The starting design is a 122-residue nanobody that lies against its target, Sentrin-specific protease 8 from Cyclorrhapha, using its framework as well as its three CDR loops.

The target sequence is MSSYTHADPIALSFNDTCLRMSDVQLLQGPHWLNDQILSFYYEYLEKVKYKNNPDLLFVAPEVTQCMKLTDDDELETVFNQLEAPRKQFIFFALNDNESTQAGGTHWSLLVFSRPEKTFFHFDSWGNNNSLASQQFVHQIKVALNCRQCHIKPIRCLQQANGYDCGIHVICMTDNIADYVNRYECVEGVGPLHQDIISAKRSELLKLIQSLGGKV

The nanobody starts as QVQLQESGGGLVQAGGSLRLSCAASGNTFGIDLMGWYRQAPGKEREFVAGIVRDGDAAYADSVKGRFTISRDNAKNTVYLQMNSLKPEDTAVYYCAVRQVGTDPSGVYRRYWGQGTQVTVSS

This is the structural model for those sequences.
Amino acid sequence: MSSYTHADPIALSFNDTCLRMSDVQLLQGPHWLNDQILSFYYEYLEKVKYKNNPDLLFVAPEVTQCMKLTDDDELETVFNQLEAPRKQFIFFALNDNESTQAGGTHWSLLVFSRPEKTFFHFDSWGNNNSLASQQFVHQIKVALNCRQCHIKPIRCLQQANGYDCGIHVICMTDNIADYVNRYECVEGVGPLHQDIISAKRSELLKLIQSLGGKV
Amino acid sequence: QVQLQESGGGLVQAGGSLRLSCAASGNTFGIDLMGWYRQAPGKEREFVAGIVRDGDAAYADSVKGRFTISRDNAKNTVYLQMNSLKPEDTAVYYCAVRQVGTDPSGVYRRYWGQGTQVTVSS
């Protein structure tokens, strides 16, 4: 693998985020997606696709990771800065990493629905993140003013390889966000199909290009 | 502004039925979602059912198969048929509508009714 003299050129500058060519390259092959790609997509959903719906919040994965390590008092401040108490549906991309250091092997999706008093957990690799999701929900539910809320694991399309969990999170986010934007609930959302997963890397590359990015 | 008027609440025995109605008036242009929420004493308000303009509906898991939401677009009215009622269905039921904003922001607006009491005795 060759190294570049100028390190890693910018592929896309989008609002306050940027993707470098090394991030975009993760879409080109059998690679795990990193938090930069997920964070970019969540910002796109919030600032572009669902800009007209003030009830939706897409939490950047790095913010979610920081929340795991944040004291209860400071956690409430973080949620207030995100305007989370006014949001009806909040999307979190969960990694199985429990430390402050880089790591983790699996992404899953957690969706908080205030009207349903429920945290819905979608894991494309069985129940790999079941413990991580229970611990995170226990930590944040008080700060979200939802002490009585419970976590509900949802059967969803299982990944067919060891590296597509980030793609599954993105596609499940799309599917659920469209459903909640229409019905204002998560319960009843339909299943994903494998062809949606298979096409998504190409679609993300086209999205990056359409926003003026290099692929 | 949208005004919402609920009716049809009351006292009913477990296993019984009630039909709630909610009529929207005022500036009703752009209402795309109508729905019902409920709030039991000492609890937070929760989703019950919603229906979009074309008649597709979504339900909370706790009421599926027992409750049916419908709407009459000509009357700007949403209905909730509640069958096989249980004591845990006891709550104030609120009508809600979502309106697409007509100003340049395009941001959705939500309006709430005053609520109607449903009490299910055992």

Residues are numbered sequentially along each chain, with no antibody numbering scheme. Every structure and binding effect here is computed rather than measured, and may be mistaken.

The binder's CDR1 and CDR2 gather around target R182, Y183 and E184, where a helix gives way to a loop. CDR3 reaches both E184 and a second target loop, N52 to D55. The framework meets target P115, K117, K152, C185 and E187, and its Y37 hydrogen-bonds to E184. Each step alters the current lead, meaning the best design so far.

Binder A57, in CDR2, only grazes target Y183. Would A57Q make a stronger or a weaker binder? Weaker, by prediction, so alanine stays. Glutamine makes hardly any contact either. Binder D56 gains a hydrogen bond to Y183 while binder L33 loses its packing there, so the longer side chain may disturb its neighbours without adding anything itself.

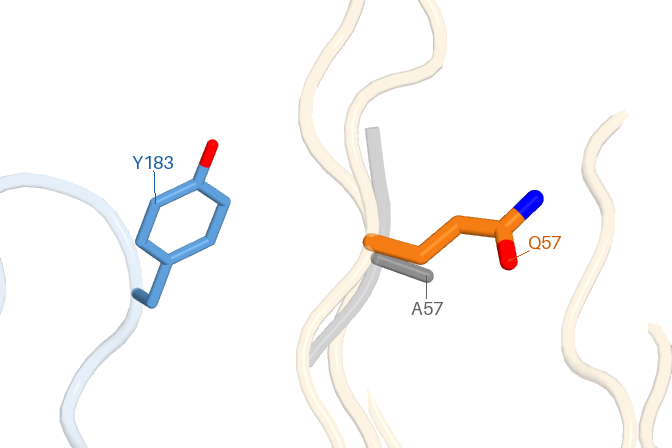
A57Q is shown near target Y183, with the old side chain gray, the new one orange and the target blue. Throughout, dashed lines are the polar contacts of just the one model drawn; the text counts only contacts that most of the models share.

In CDR3, binder R110 forms salt bridges with target D55 and E184. What would R110N do to complex formation? It is predicted to be strongly disfavoured, and the variant has no reliable placement on the target. Asparagine is short and neutral, so it probably cannot link these acidic residues, which lie on separate target loops.

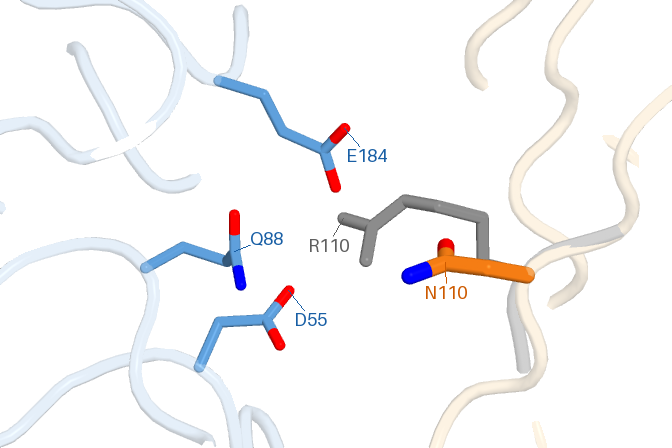
R110N is overlaid on the earlier design's pose, with target D55, Q88 and E184.

Binder V52, in CDR2, rests against target R182 and Y183. Would you agree that V52T improves on the current lead? The prediction disagrees: it binds worse. Threonine keeps only the Y183 contact. Elsewhere, binder L33 leaves Y183 and binder D61 loses its salt bridge to target K152, although binder Y108 gains packing against target N52. Threonine has much the same shape as valine, so the likely trouble is a hydroxyl where a methyl suits better.

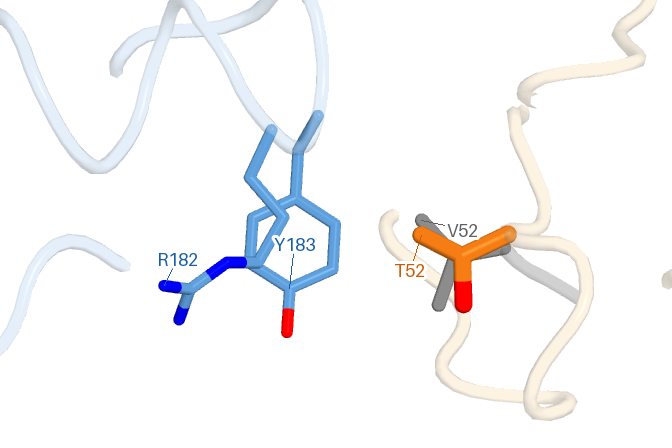
V52T is shown with target R182 and Y183.

Binder Y108, in CDR3, lies against target N53 and shares a backbone-to-backbone hydrogen bond with target N52. Compared with the current lead, does Y108D improve binding? No, predicted binding declines. Aspartate keeps the backbone bond and adds a hydrogen bond to N52, but the N53 packing disappears, as does the salt bridge from binder D56 to target R182. A new polar contact apparently does not replace the lost packing.

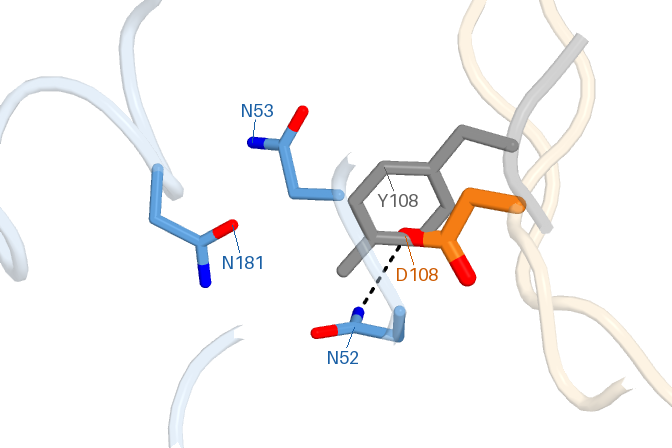
Y108D is shown with target N52, N53 and N181.

Binder R98, also in CDR3, hydrogen-bonds to the backbone of target N181 and pairs with the charge of target E184. What is your verdict on R98T: tighter, looser or the same? Far looser, as modelled, with no dependable bound arrangement. Threonine has a hydroxyl to offer, but it lacks the charge and probably the reach that these contacts need.

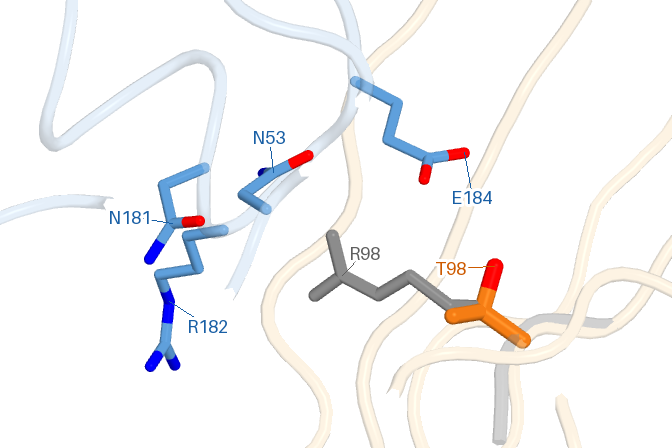
R98T is overlaid on the earlier design's pose, with target N53, N181, R182 and E184.

At the edge of the interface, binder Y59 in CDR2 just brushes target E187. Would you call Y59T stronger or weaker? It is computed to be weaker. Threonine makes no lasting target contact, binder L33 slips off target Y183, and binder D61 loses its salt bridge to target K152. The ring may help shape the nanobody's own binding surface.

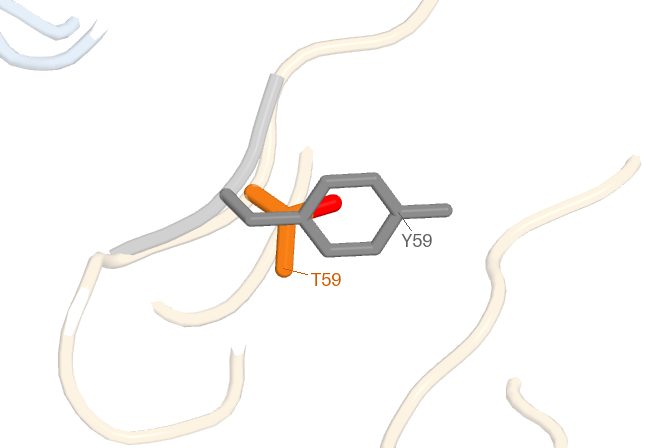
Y59T is shown with no target residue near enough to draw.

Return to binder Y108, with its backbone bond to target N52 and its packing against N53. How would Y108S affect complex formation? It is predicted to be heavily disfavoured, and no convincing pose emerges. Serine has the same backbone groups, so the loss suggests that side-chain bulk helps seat this part of CDR3.

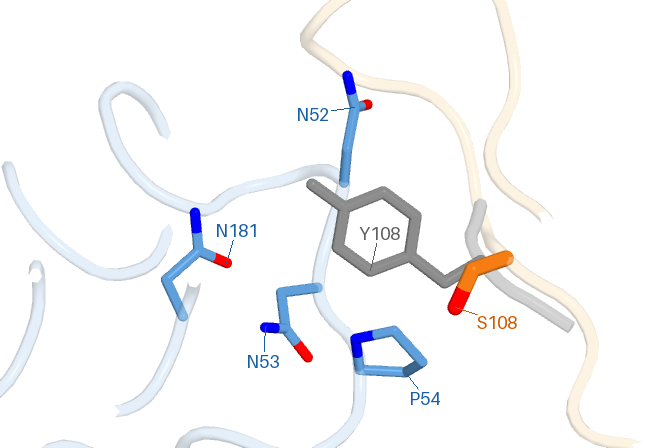
Y108S is overlaid on the earlier design's pose, with target N52, N53, P54 and N181.

Y59A removes the ring of binder Y59, which scarcely meets target E187. If someone calls this a better binder than the current lead, do you agree? The prediction is that it binds worse. Alanine still grazes E187, and the contacts do not explain the decline. As with threonine, a supporting role for the ring is possible.

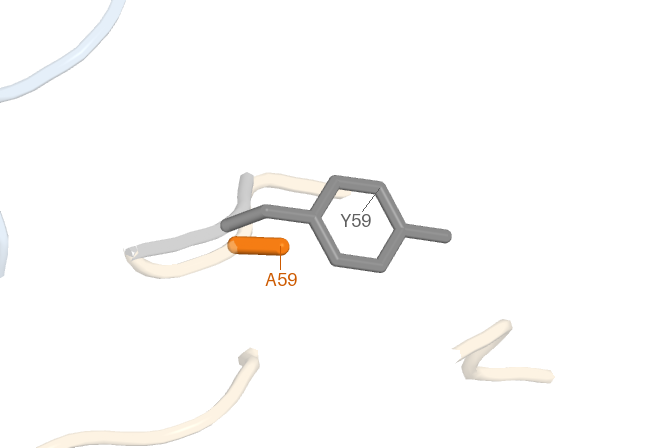
Y59A is shown with no target residue close enough to appear.

Binder D54, in CDR2, makes a salt bridge with target R182. Does the D54Y version bind better than the current lead? No, predicted binding falls sharply, and the variant cannot be placed with confidence. Tyrosine removes the negative charge facing the arginine and adds a large ring, and either change could be responsible.

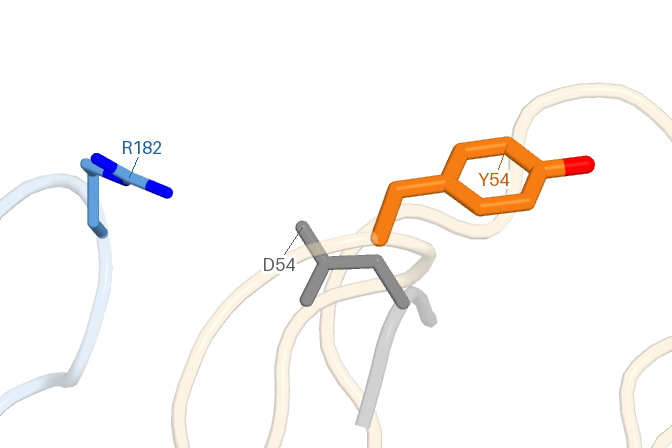
D54Y is shown with target R182.

R98W puts tryptophan where binder R98 holds target E184 and the backbone of N181. Is binding tighter, looser or unchanged? Much looser, by prediction, with no trustworthy pose. Tryptophan is large and can donate a hydrogen bond, but its rigid, neutral ring seems a poor substitute for a flexible chain with a charged tip.

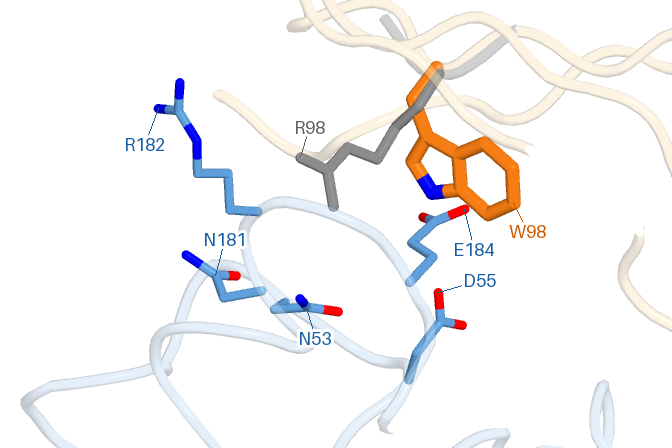
R98W is overlaid on the earlier design's pose, with target N53, D55, N181, R182 and E184.

In CDR1, binder L33 nestles against target Y183 and E184. Would L33M give a stronger or a weaker binder? Weaker, as computed. Methionine keeps the contact with E184 but loses Y183. Both side chains are hydrophobic, so leucine's branched shape probably fits this spot better than a straight, more flexible chain.

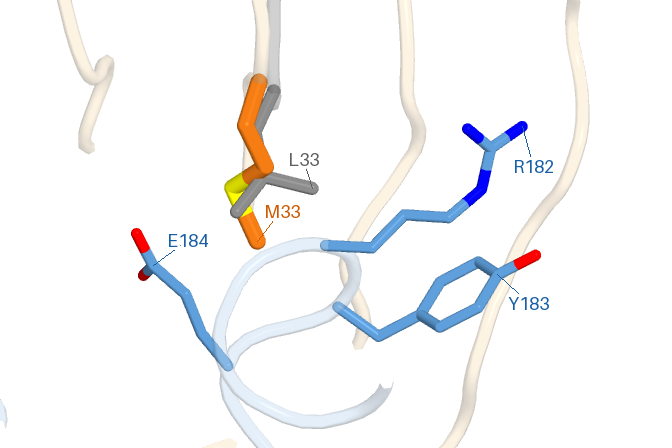
L33M is shown with target R182, Y183 and E184.

Y108L places leucine where binder Y108 leans on target N53 and bonds to the backbone of N52. What do you expect for complex formation? It is predicted to be favoured, and this variant becomes the current lead. Leucine preserves those contacts. Binder E46 also gains a salt bridge with target K117, and the backbone of binder G106 hydrogen-bonds to N52. A compact hydrophobic side chain may supply the packing that aspartate and serine cannot, while fitting more easily than tyrosine.

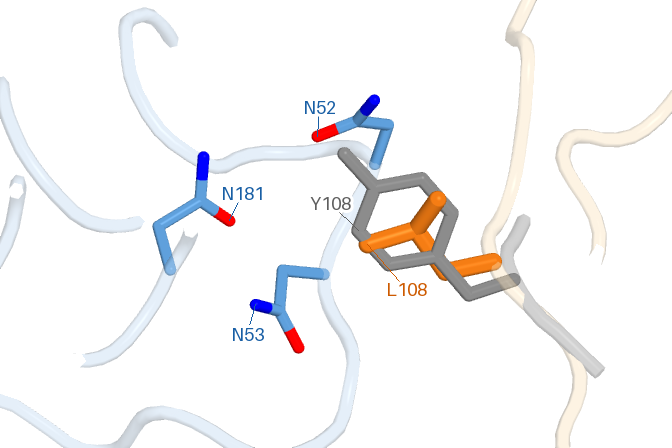
Y108L is shown with target N52, N53 and N181.

Binder D56, in CDR2, forms a salt bridge with target R182 and sits against Y183. Would you accept the claim that D56S beats the current lead? The prediction supports it: the variant binds better, and D56S is carried forward with Y108L. Serine keeps the Y183 packing and gives up the salt bridge, so the contacts alone do not explain the gain. With binder D54 already paired to R182, another carboxylate may cost more in repulsion and lost hydration than it returns.

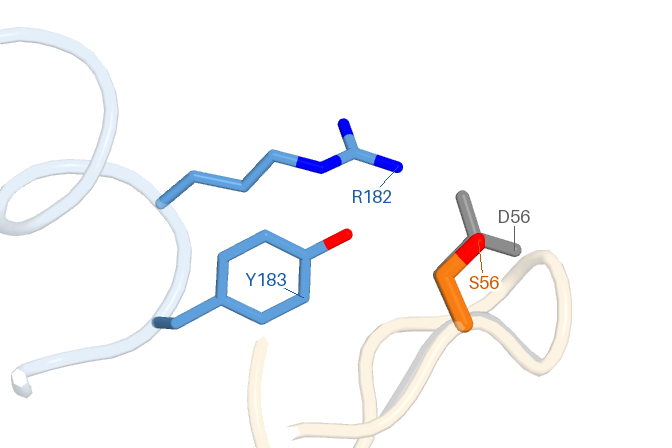
D56S is shown with target R182 and Y183.

Binder A58, in CDR2, also lies against target Y183. Does A58P improve binding over the current lead? No, modelled binding declines. Proline touches target C185 as well as Y183, binder D32 gains a salt bridge to target R182, and binder R98 gains packing against target E184, while binder D61 loses its packing against target E187. Proline restricts the backbone and removes its amide hydrogen, a cost that may outweigh the added contacts.

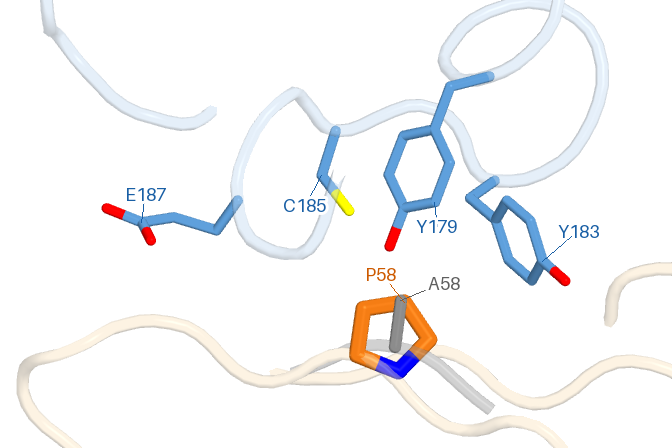
A58P is shown with target Y179, Y183, C185 and E187.

With Y108L and D56S in place, binder R98 still engages target E184 and the N181 backbone. How do you judge R98W in this setting: tighter, looser or the same? The prediction is again far looser, with no reliable bound structure. The substitutions elsewhere apparently do not relieve the need for arginine.

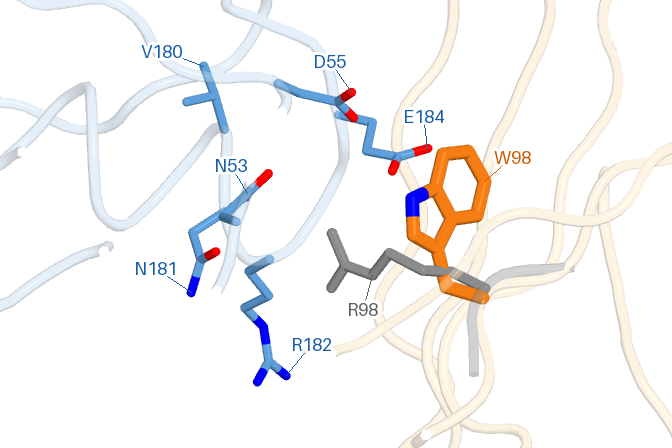
R98W is overlaid on the earlier design's pose, with target N53, D55, V180, N181, R182 and E184.

Binder L108 contacts target N53 and the backbone of N52, and L108Y restores the original tyrosine while keeping S56. Is the result stronger or weaker? It is predicted to be weaker, so leucine stays. Tyrosine retains those contacts and even adds packing against N52, which leaves the decline unexplained. The preference for leucine does, however, hold with either aspartate or serine at binder position 56.

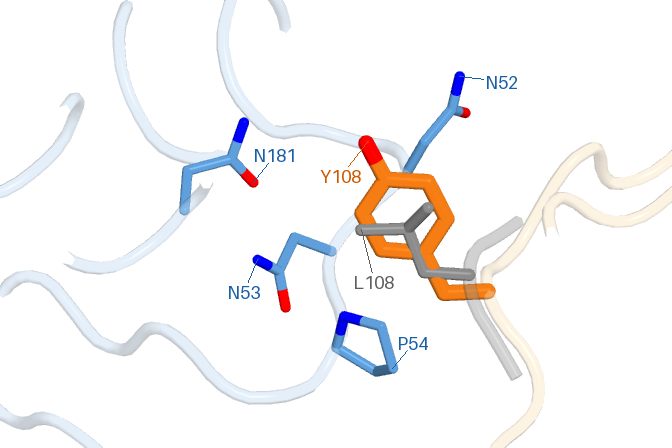
L108Y is shown with target N52, N53, P54 and N181.

R98Y offers a phenol ring in place of the binder arginine that bonds to target N181 and E184. What happens to complex formation? It is predicted to be greatly disfavoured, leaving the pose uncertain. Like threonine and tryptophan, tyrosine is neutral, which strengthens the inference that this site needs a positive charge on a long side chain.

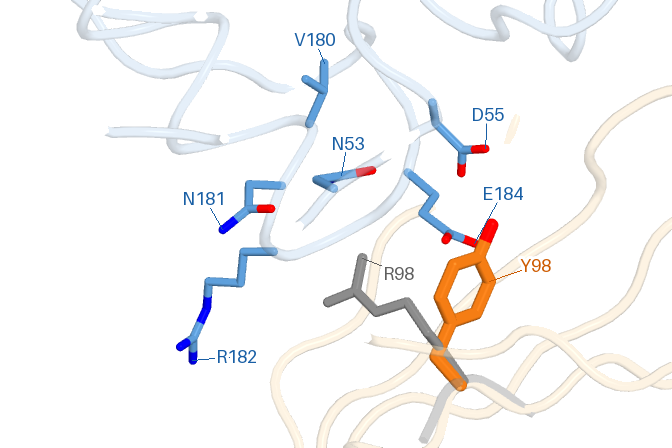
R98Y is overlaid on the earlier design's pose, with target N53, D55, V180, N181, R182 and E184.

A58I enlarges the small hydrophobic side chain with which binder A58 meets target Y183. Do you agree that it makes a better binder than the current lead? By prediction it binds far worse, and no credible pose is found. Isoleucine, branched close to the backbone, probably crowds a space that suits a methyl group.

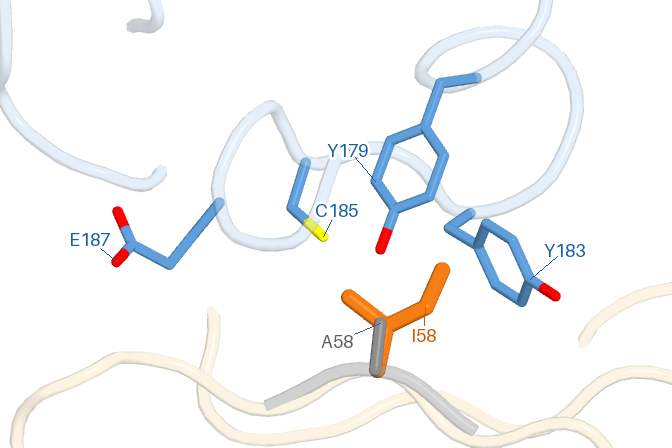
A58I is overlaid on the earlier design's pose, with target Y179, Y183, C185 and E187.

The best design overall is therefore D56S/Y108L, which has a confidently modelled interface and is predicted to bind far better than the start.

Its sequence is QVQLQESGGGLVQAGGSLRLSCAASGNTFGIDLMGWYRQAPGKEREFVAGIVRDGSAAYADSVKGRFTISRDNAKNTVYLQMNSLKPEDTAVYYCAVRQVGTDPSGVLRRYWGQGTQVTVSS

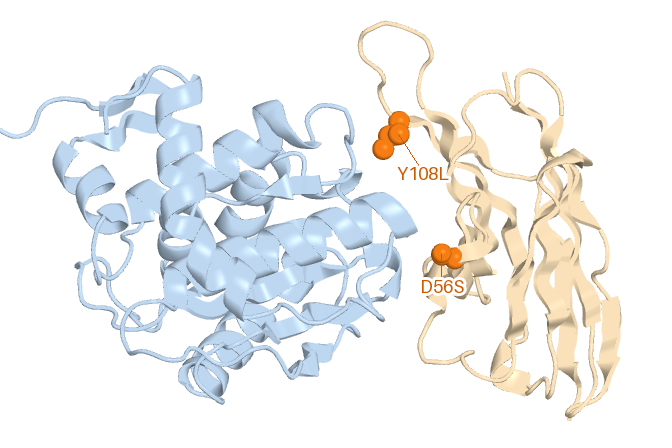
The whole final complex is shown with the target pale blue, the binder pale orange and the side chains changed by D56S/Y108L as orange spheres.

What, then, does this target want from a binder? The predictions favour well-placed charges: binder R98 reaching target E184 and the N181 backbone, binder R110 spanning target D55 and E184, and binder D54 facing target R182. Every neutral replacement tried at these positions brings a large predicted loss. Around target Y183 they favour closely fitting nonpolar side chains at binder L33, V52 and A58, with a small, neutral serine at 56. Against the target's N52 and N53, binder position 108 does best with leucine, followed by tyrosine, while aspartate and especially serine fare worse.

The final model also keeps framework contacts from binder Y37 to target E184, E44 and E46 to target K117, F47 to target P115 and C185, and K64 to target E187, although no step substitutes these residues. The predictions argue against bulk or proline at binder position 58, against glutamine at 57, and against trimming Y59, even though the last two positions hardly touch the target. They also give no reason to prize a contact for its own sake, since a variant can add a salt bridge and fare worse, or give one up and fare better.